The target is a DUF6504 domain-containing protein from an Actinomycetota bacterium, and the sequence used may be just one domain of it. The binding site lies mostly on β-strands, with an adjoining loop, and mixes aromatic and charged side chains. The binder is a 69-residue minibinder.

Target sequence: MRSQSNLTVITNNAGVPTEFKLGTKNFQVIKILEFWRARTNWWRTGITTERKIWRVAAKSAQQEIVIEICYDSELAQWQLIRKLAQ

Starting binder: SLEADERRLRELFEQHKDRMYDLVREAYYKVMSGEERDGSLEIEHTGPPGAEFKEFARLFNRVARARAQ

Folding the sequences together gives this model.
């Protein structure tokens, strides 16, 4: 298995993470603990880039975790920043 | 005033920088160093400790715009 940062995220209509798959396990977000966004508006090119970091509490069957995930608009992908126990 | 806003922004940054993500610190340094001067950067925060981080984000955006040329 090559994918150690294999992160698939499902969001609601507002773009807030609600579920994610980490490895083979499915997690449901139970609480948003923190959110940061940094945007760069490139007026000359009409491009707006952003990076959004979410810290969430989430659970699967009997496991609860806290995870920090980032969406990078230039890469159009989600990245795991840090997985915390408990 | 800009001077007062910058002073308060710096205080909040120094007090909380170890709790901030790299994207926040990077934005702060770019604006305060003068590397970014076109007002293109903005940040937003939600979550605890709510008031101070929300104040930081508001001050950051105000300072960044005030420094724009």
């Amino acid at each position: 298995m090559r994918s150690q940062s294999n992160l698939t995220v499902i969001t609601n209509n507002a773009g807030v993470p609600t579920e994610f798959k980490l490895g083979t396990k499915n997690f449901q977000v139970i609480k948003i603990l923190e959110f940061w966004r940094a945007r760069t508006n490139w007026w000359r090119t009409g491009i707006t880039t952003e990076r959004k970091i979410w810290r969430v509490a989430a659970k699967s069957a009997q496991q609860e975790i806290v995870i920090e995930i980032c969406y990078d608009s230039e890469l159009a992908q989600w990245q795991l920043i840090r997985k915390l126990a408990q | 005033s800009l001077e007062a806003d910058e002073r308060r922004l710096r205080e909040l940054f120094e007090q909380h920088k170890d709790r901030m993500y790299d994207l926040v610190r990077e934005a702060y340094y770019k604006v305060m160093s003068g590397e970014e001067r076109d007002g293109s950067l903005e940040i937003e925060h939600t979550g605890p400790p709510g008031a101070e981080f929300k104040e930081f984000a508001r001050l950051f955006n105000r300072v960044a715009r005030a420094r724009a040329q």

At the outset, the binder's strand pairs with the target strand running from Phe35 to Asn41, while its second helix leans on neighboring side chains. All structures here are computed, and each change in binding is a model's estimate of interface quality rather than a measurement. Every variant is built on the running best and compared with it.

## Position 44: glutamate to aspartate

What does p.Glu44Asp do in the binder's strand? Predicted binding stays about the same. Aspartate keeps the backbone hydrogen bond, packing and salt bridge with target Arg37, but no longer rests on target Phe35, and the pose shifts. The shorter acid appears sufficient, though the starting design remains the running best.

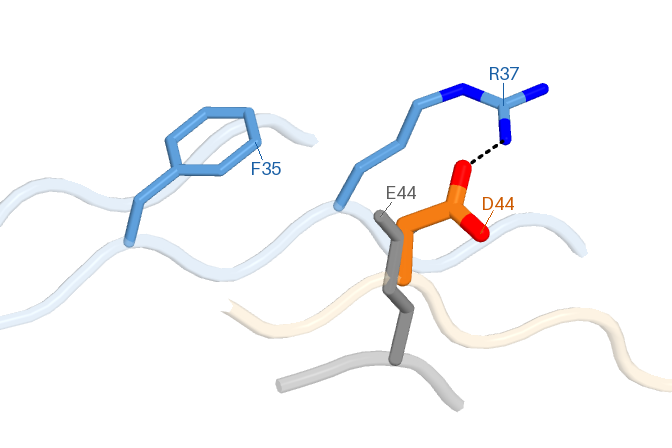
The p.Glu44Asp swap near target Phe35 and Arg37, with the old side chain in gray, the new one in orange and target residues in blue. In every panel, a dashed line is a polar contact in that particular model; the text goes by what most predictions agree on, which may be fewer bonds.

## Position 42: glutamate to methionine

How does p.Glu42Met fare further along that strand? The modelled interaction is essentially unchanged. Methionine gives up the salt bridge to target Arg39 while preserving the packing and backbone hydrogen bond with it, which suggests that this charge pair is dispensable. The swap is not kept.

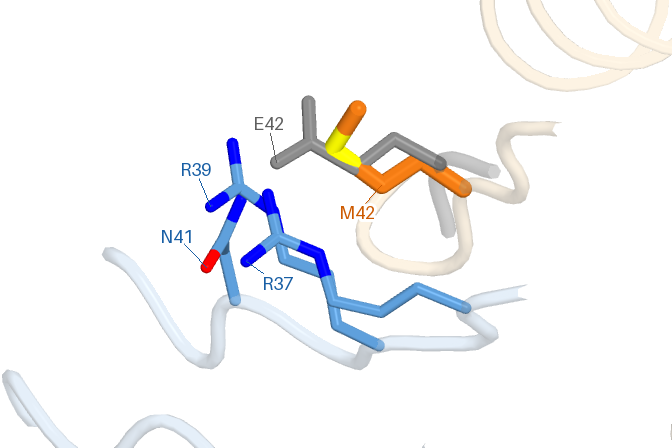
The p.Glu42Met swap with target Arg37, Arg39 and Asn41.

## Position 45: histidine to phenylalanine

What follows from p.His45Phe, also in the strand? It makes no real difference to predicted binding and is set aside. Phenylalanine cannot form histidine's hydrogen bond to target Glu34, but still lies against Glu34 and Trp36. Either ring seems able to cover this patch.

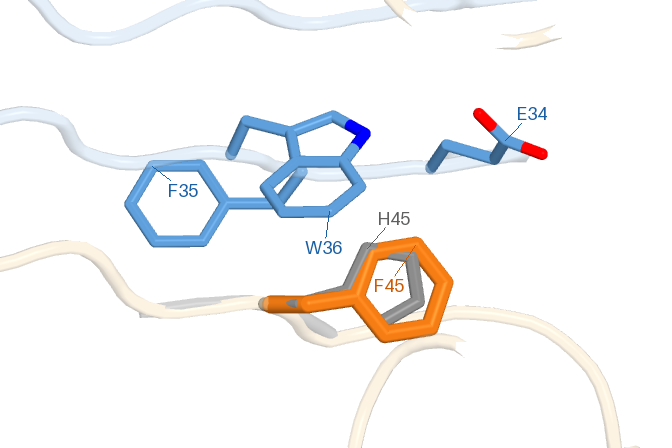
The p.His45Phe swap beside target Glu34, Phe35 and Trp36.

## Position 46: threonine to asparagine

Does p.Thr46Asn matter at the strand's end? Predicted binding holds level, so threonine stays. Both residues rest on target Phe35 and pair with its backbone, a bond that needs no particular side chain. The pose moves, with binder Arg19 gaining a salt bridge to target Glu34 and binder Glu26 losing one to target Arg51.

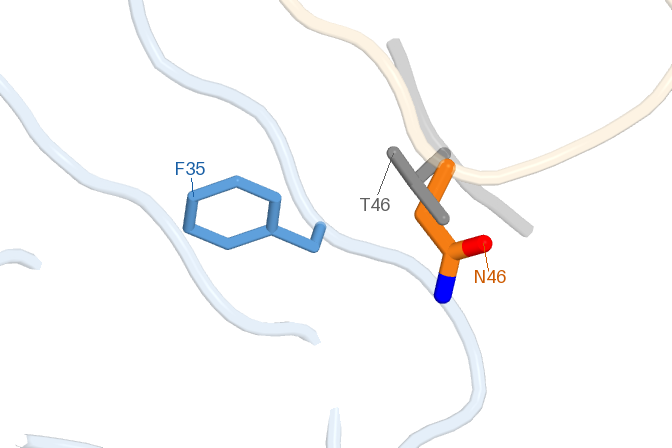
The p.Thr46Asn swap next to target Phe35.

## Position 21: tyrosine to threonine

What happens with p.Tyr21Thr, in the loop before the second helix? The variant is predicted to bind about as well and is not adopted. Tyrosine touches target Trp36, Ile53 and Glu68 and hydrogen-bonds to the last, whereas the smaller threonine reaches only Ile53. New contacts from binder Arg19, including a salt bridge to target Glu34, may offset the loss.

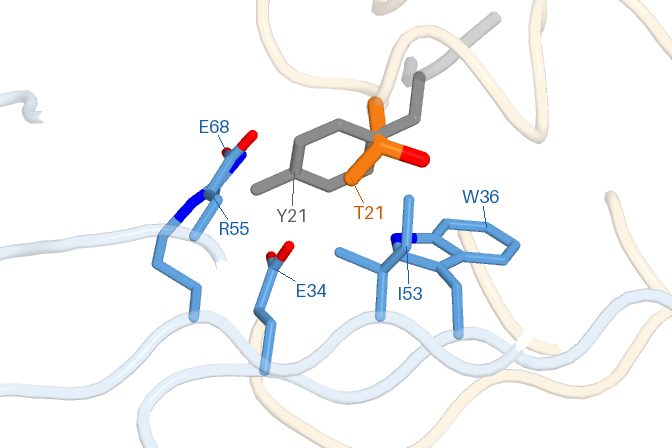
The p.Tyr21Thr swap with target Glu34, Trp36, Ile53, Arg55 and Glu68.

## Position 47: glycine to serine

What is the effect of p.Gly47Ser, just past the strand? The modelled interaction gets weaker, and glycine is retained. Glycine only grazes target Leu33 and Glu34, and serine only Glu34, so direct contacts explain little. The pose shifts, perhaps because this loop favors backbone angles that glycine adopts more easily.

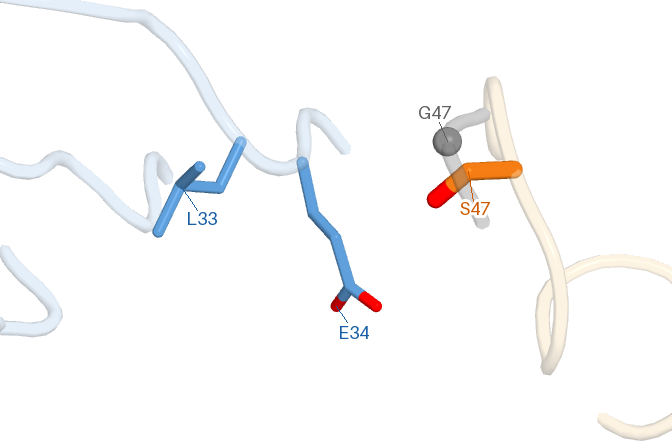
The p.Gly47Ser swap near target Leu33 and Glu34.

## Position 41: leucine to alanine

How does the strand respond to p.Leu41Ala? The swap is predicted to impair binding severely and is dropped. Leucine sits against target Thr40, and with alanine the model cannot place the binder reliably. The larger hydrophobic side chain may fill space at the interface or brace the binder's own strand.

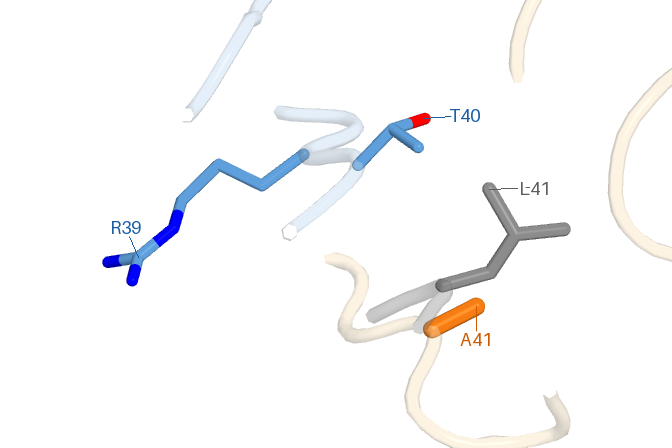
The p.Leu41Ala variant laid onto the earlier pose, with target Arg39 and Thr40.

## Position 40: serine to asparagine

What about p.Ser40Asn, at the strand's beginning? There is no appreciable change in predicted binding, and serine stays. An additional hydrogen bond to target Asn41 disappears, but the backbone pairing with it survives. That pairing probably matters more than the choice between these polar side chains.

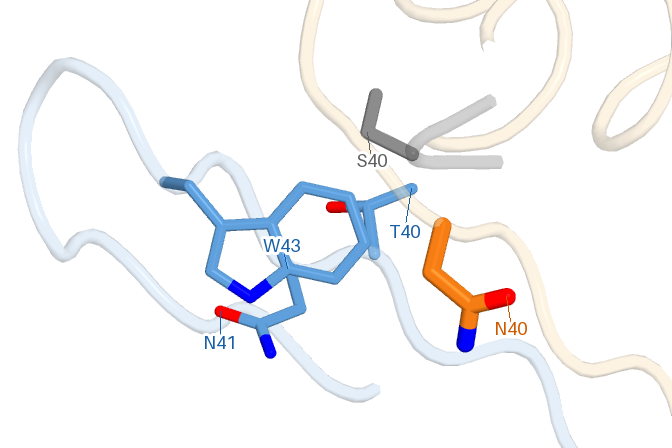
The p.Ser40Asn swap with target Thr40, Asn41 and Trp43.

## Position 23: leucine to histidine

What does p.Leu23His do in the second helix? The variant is predicted to bind far more weakly, so it is discarded. Leucine nestles among target Ala38, Arg51 and Ile53, while the histidine variant yields no trustworthy pose. A rigid, polar ring probably suits this largely nonpolar patch poorly.

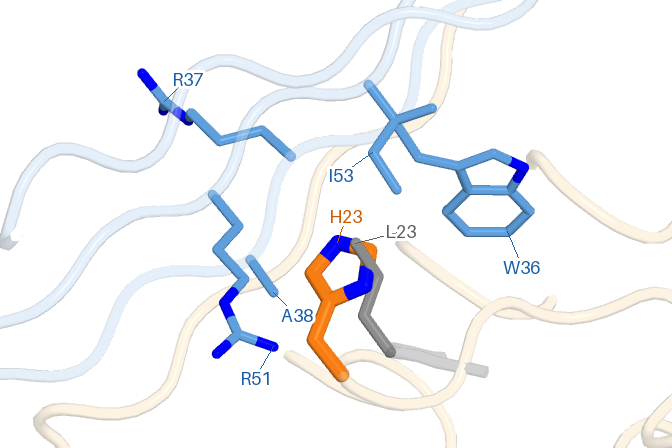
The p.Leu23His swap with target Trp36, Arg37, Ala38, Arg51 and Ile53.

## Position 44: glutamate to asparagine

How does p.Glu44Asn compare? The modelled interaction gets much weaker, and glutamate remains. Its salt bridge to target Arg37 is unavailable to a neutral amide, and no dependable pose emerges. Because the similarly sized aspartate is tolerated, negative charge is the likely requirement.

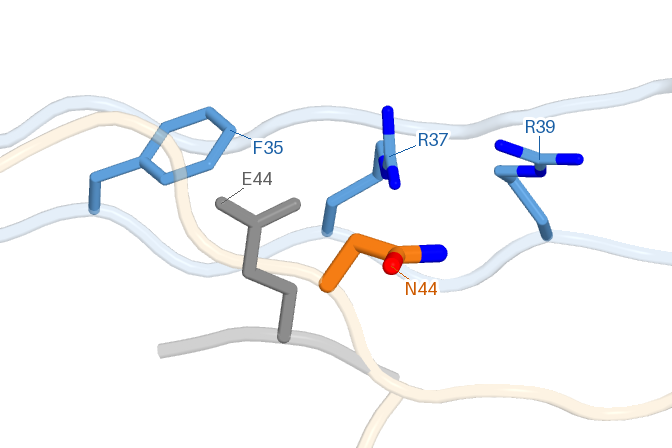
The p.Glu44Asn variant laid onto the earlier pose, with target Phe35, Arg37 and Arg39.

## Position 50: glycine to alanine

What comes of p.Gly50Ala in the third helix? It is predicted to improve binding and becomes the running best. Neither residue makes lasting contact with the target, but alanine favors helices and may steady the binder. In the shifted pose, binder Arg19, Tyr21 and Leu23 gain target Glu34, Ile81 and Thr40 as respective partners, while binder Val24 and Glu26 lose Trp36 and Arg51. Similar rearrangements occur in variants with no predicted gain, so they are an incomplete explanation.

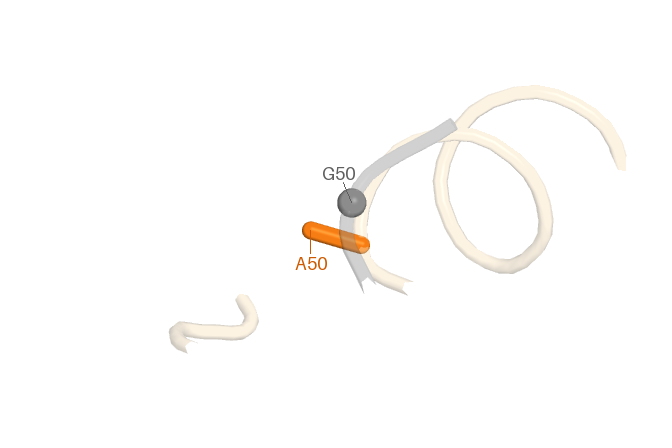
The p.Gly50Ala swap, with the old binder laid onto the new pose and no target residue close enough to draw.

## Position 21: tyrosine to histidine

With Ala50 in place, what does p.Tyr21His do? Predicted binding becomes far weaker, and the swap is left behind. Histidine retains the contact with target Ile53 and the hydrogen bond to Glu68, but loses tyrosine's packing against Trp36, Glu68 and Ile81. Binder Arg19 also loses its salt bridge to target Glu34. Since threonine is tolerated in the starting design, ring size alone is unlikely to be the cause.

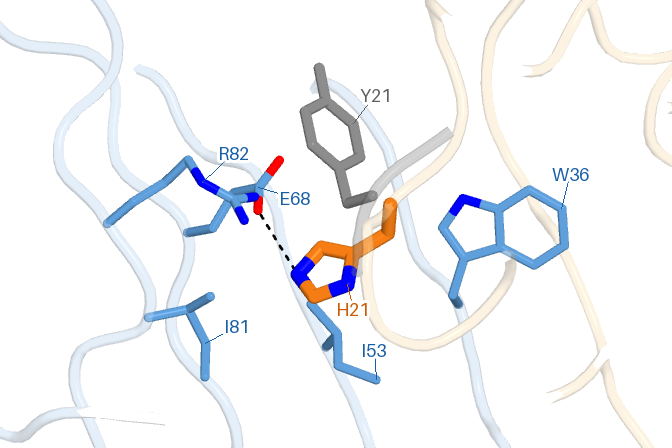
The p.Tyr21His swap, with the old binder laid onto the new pose, near target Trp36, Ile53, Glu68, Ile81 and Arg82.

## Position 49: proline to aspartate

What results from p.Pro49Asp, in the loop before the third helix? The modelled interaction gets stronger, and this variant takes over as the running best. Neither residue touches the target consistently. Aspartate can cap the start of a helix, so the benefit may be indirect. Elsewhere, binder Tyr21 gains contact with target Cys70 and binder Lys30 with target Trp42, while binder His45, Thr46 and Phe60 give up some interactions.

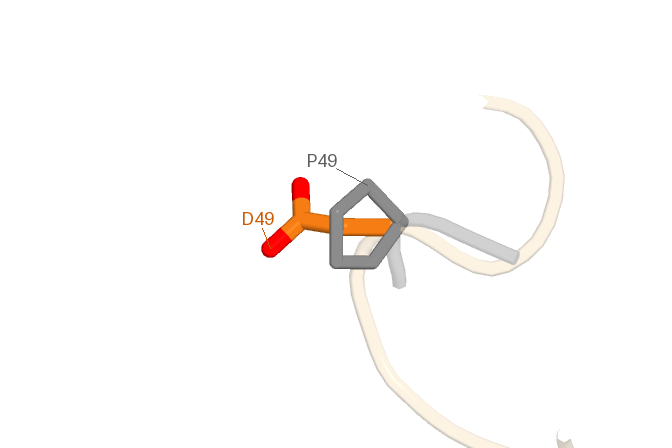
The p.Pro49Asp swap, with no target residue near enough to draw.

## Position 21: histidine alongside Asp49

What does p.Tyr21His do when both Asp49 and Ala50 are present? This variant is predicted to bind more tightly and is the new running best. Tyrosine here lies against target Arg51, Ile53, Cys70 and Ile81, and histidine keeps only Arg51 and Ile53. Those contacts do not account for the gain. Still, Asp49 is the only sequence difference from the earlier histidine variant, and the changed surroundings of position 21 may explain the reversal.

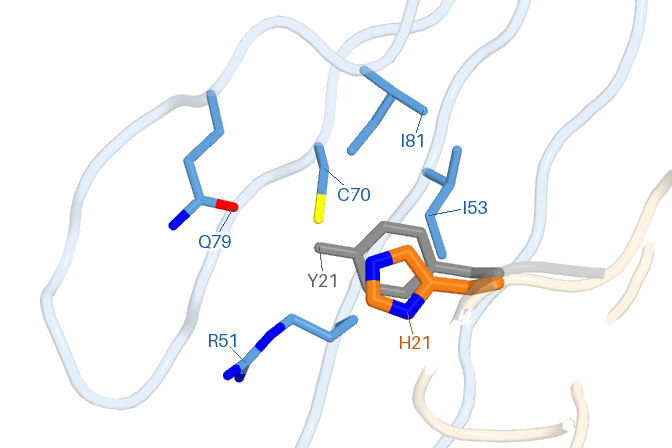
The p.Tyr21His swap with target Arg51, Ile53, Cys70, Gln79 and Ile81.

## Position 65: arginine to glutamate

Does the charge reversal p.Arg65Glu register? Predicted binding is about the same, and arginine is kept. This position in the third helix has no persistent target contact with either side chain, which probably explains the indifference.

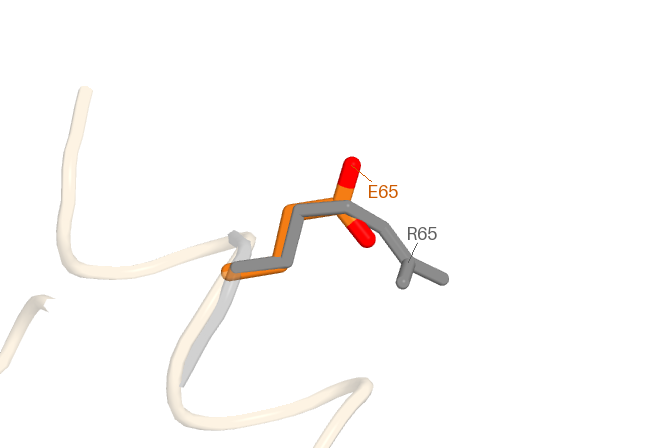
The p.Arg65Glu swap, with no target residue within drawing range.

## Position 29: tyrosine to phenylalanine

What does p.Tyr29Phe change in the second helix? The modelled interaction stays much as it was, so the swap is not carried forward. Neither ring engages the target steadily, and the hydroxyl appears to contribute little.

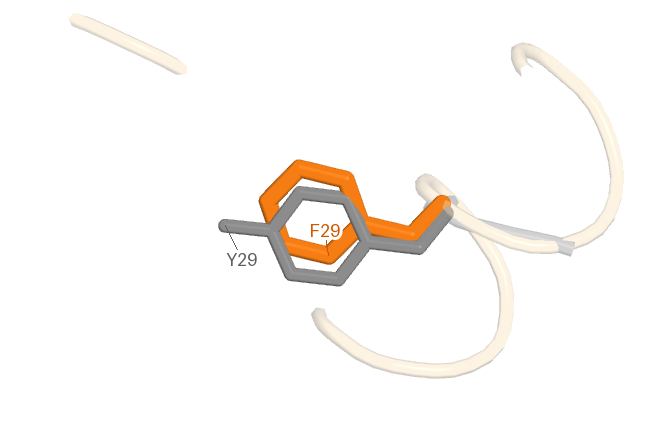
The p.Tyr29Phe swap, with no target residue close enough to show.

## The resulting design

The best design overall carries p.Tyr21His + p.Pro49Asp + p.Gly50Ala. It is predicted to bind far more tightly than the starting design, and its interface is modelled with confidence.

Final binder: SLEADERRLRELFEQHKDRMHDLVREAYYKVMSGEERDGSLEIEHTGPDAAEFKEFARLFNRVARARAQ

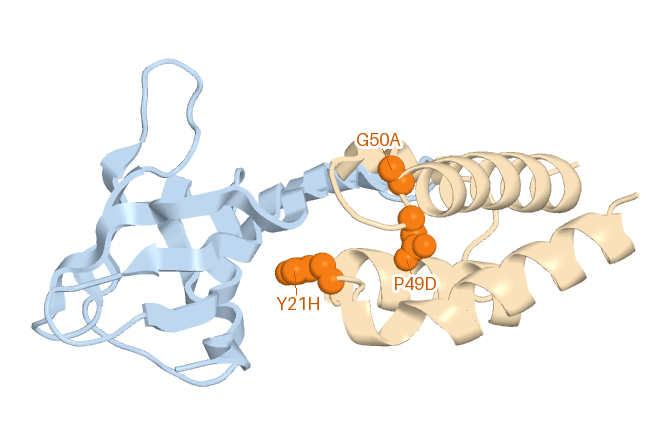
The whole final complex, with the target in pale blue, the binder in pale orange and side chains that differ from the start as orange spheres.

## What this target wants

The predictions favor a binder strand that pairs with the backbone of target Phe35, Arg37, Arg39 and Asn41. Along it, binder position 44 needs an acid facing target Arg37, and position 41 prefers leucine to alanine. Positions 40, 42, 45 and 46 each tolerate the alternative tried.

Beside the strand, the predictions favor hydrophobic leucine at binder position 23, which ends up against target Ala38, Thr40, Thr49 and Arg51. In the final model, binder Ile43, His45 and Phe53 cover target Trp36, while binder Ala27, Lys30, Val31 and Glu36 surround target Trp42. Binder Arg19 and Glu36 form salt bridges with target Glu34 and Arg44, respectively. Of these additional contributors, only His45 is tested by a swap.

Away from direct contact, the predictions favor Asp49 and Ala50 in the binder, possibly to support its third helix, with Gly47 left in place. They disfavor a neutral amide at 44, alanine at 41, histidine at 23 and serine at 47. Histidine at 21 is favored only once Asp49 joins Ala50, so a swap is best judged in the design that will carry it.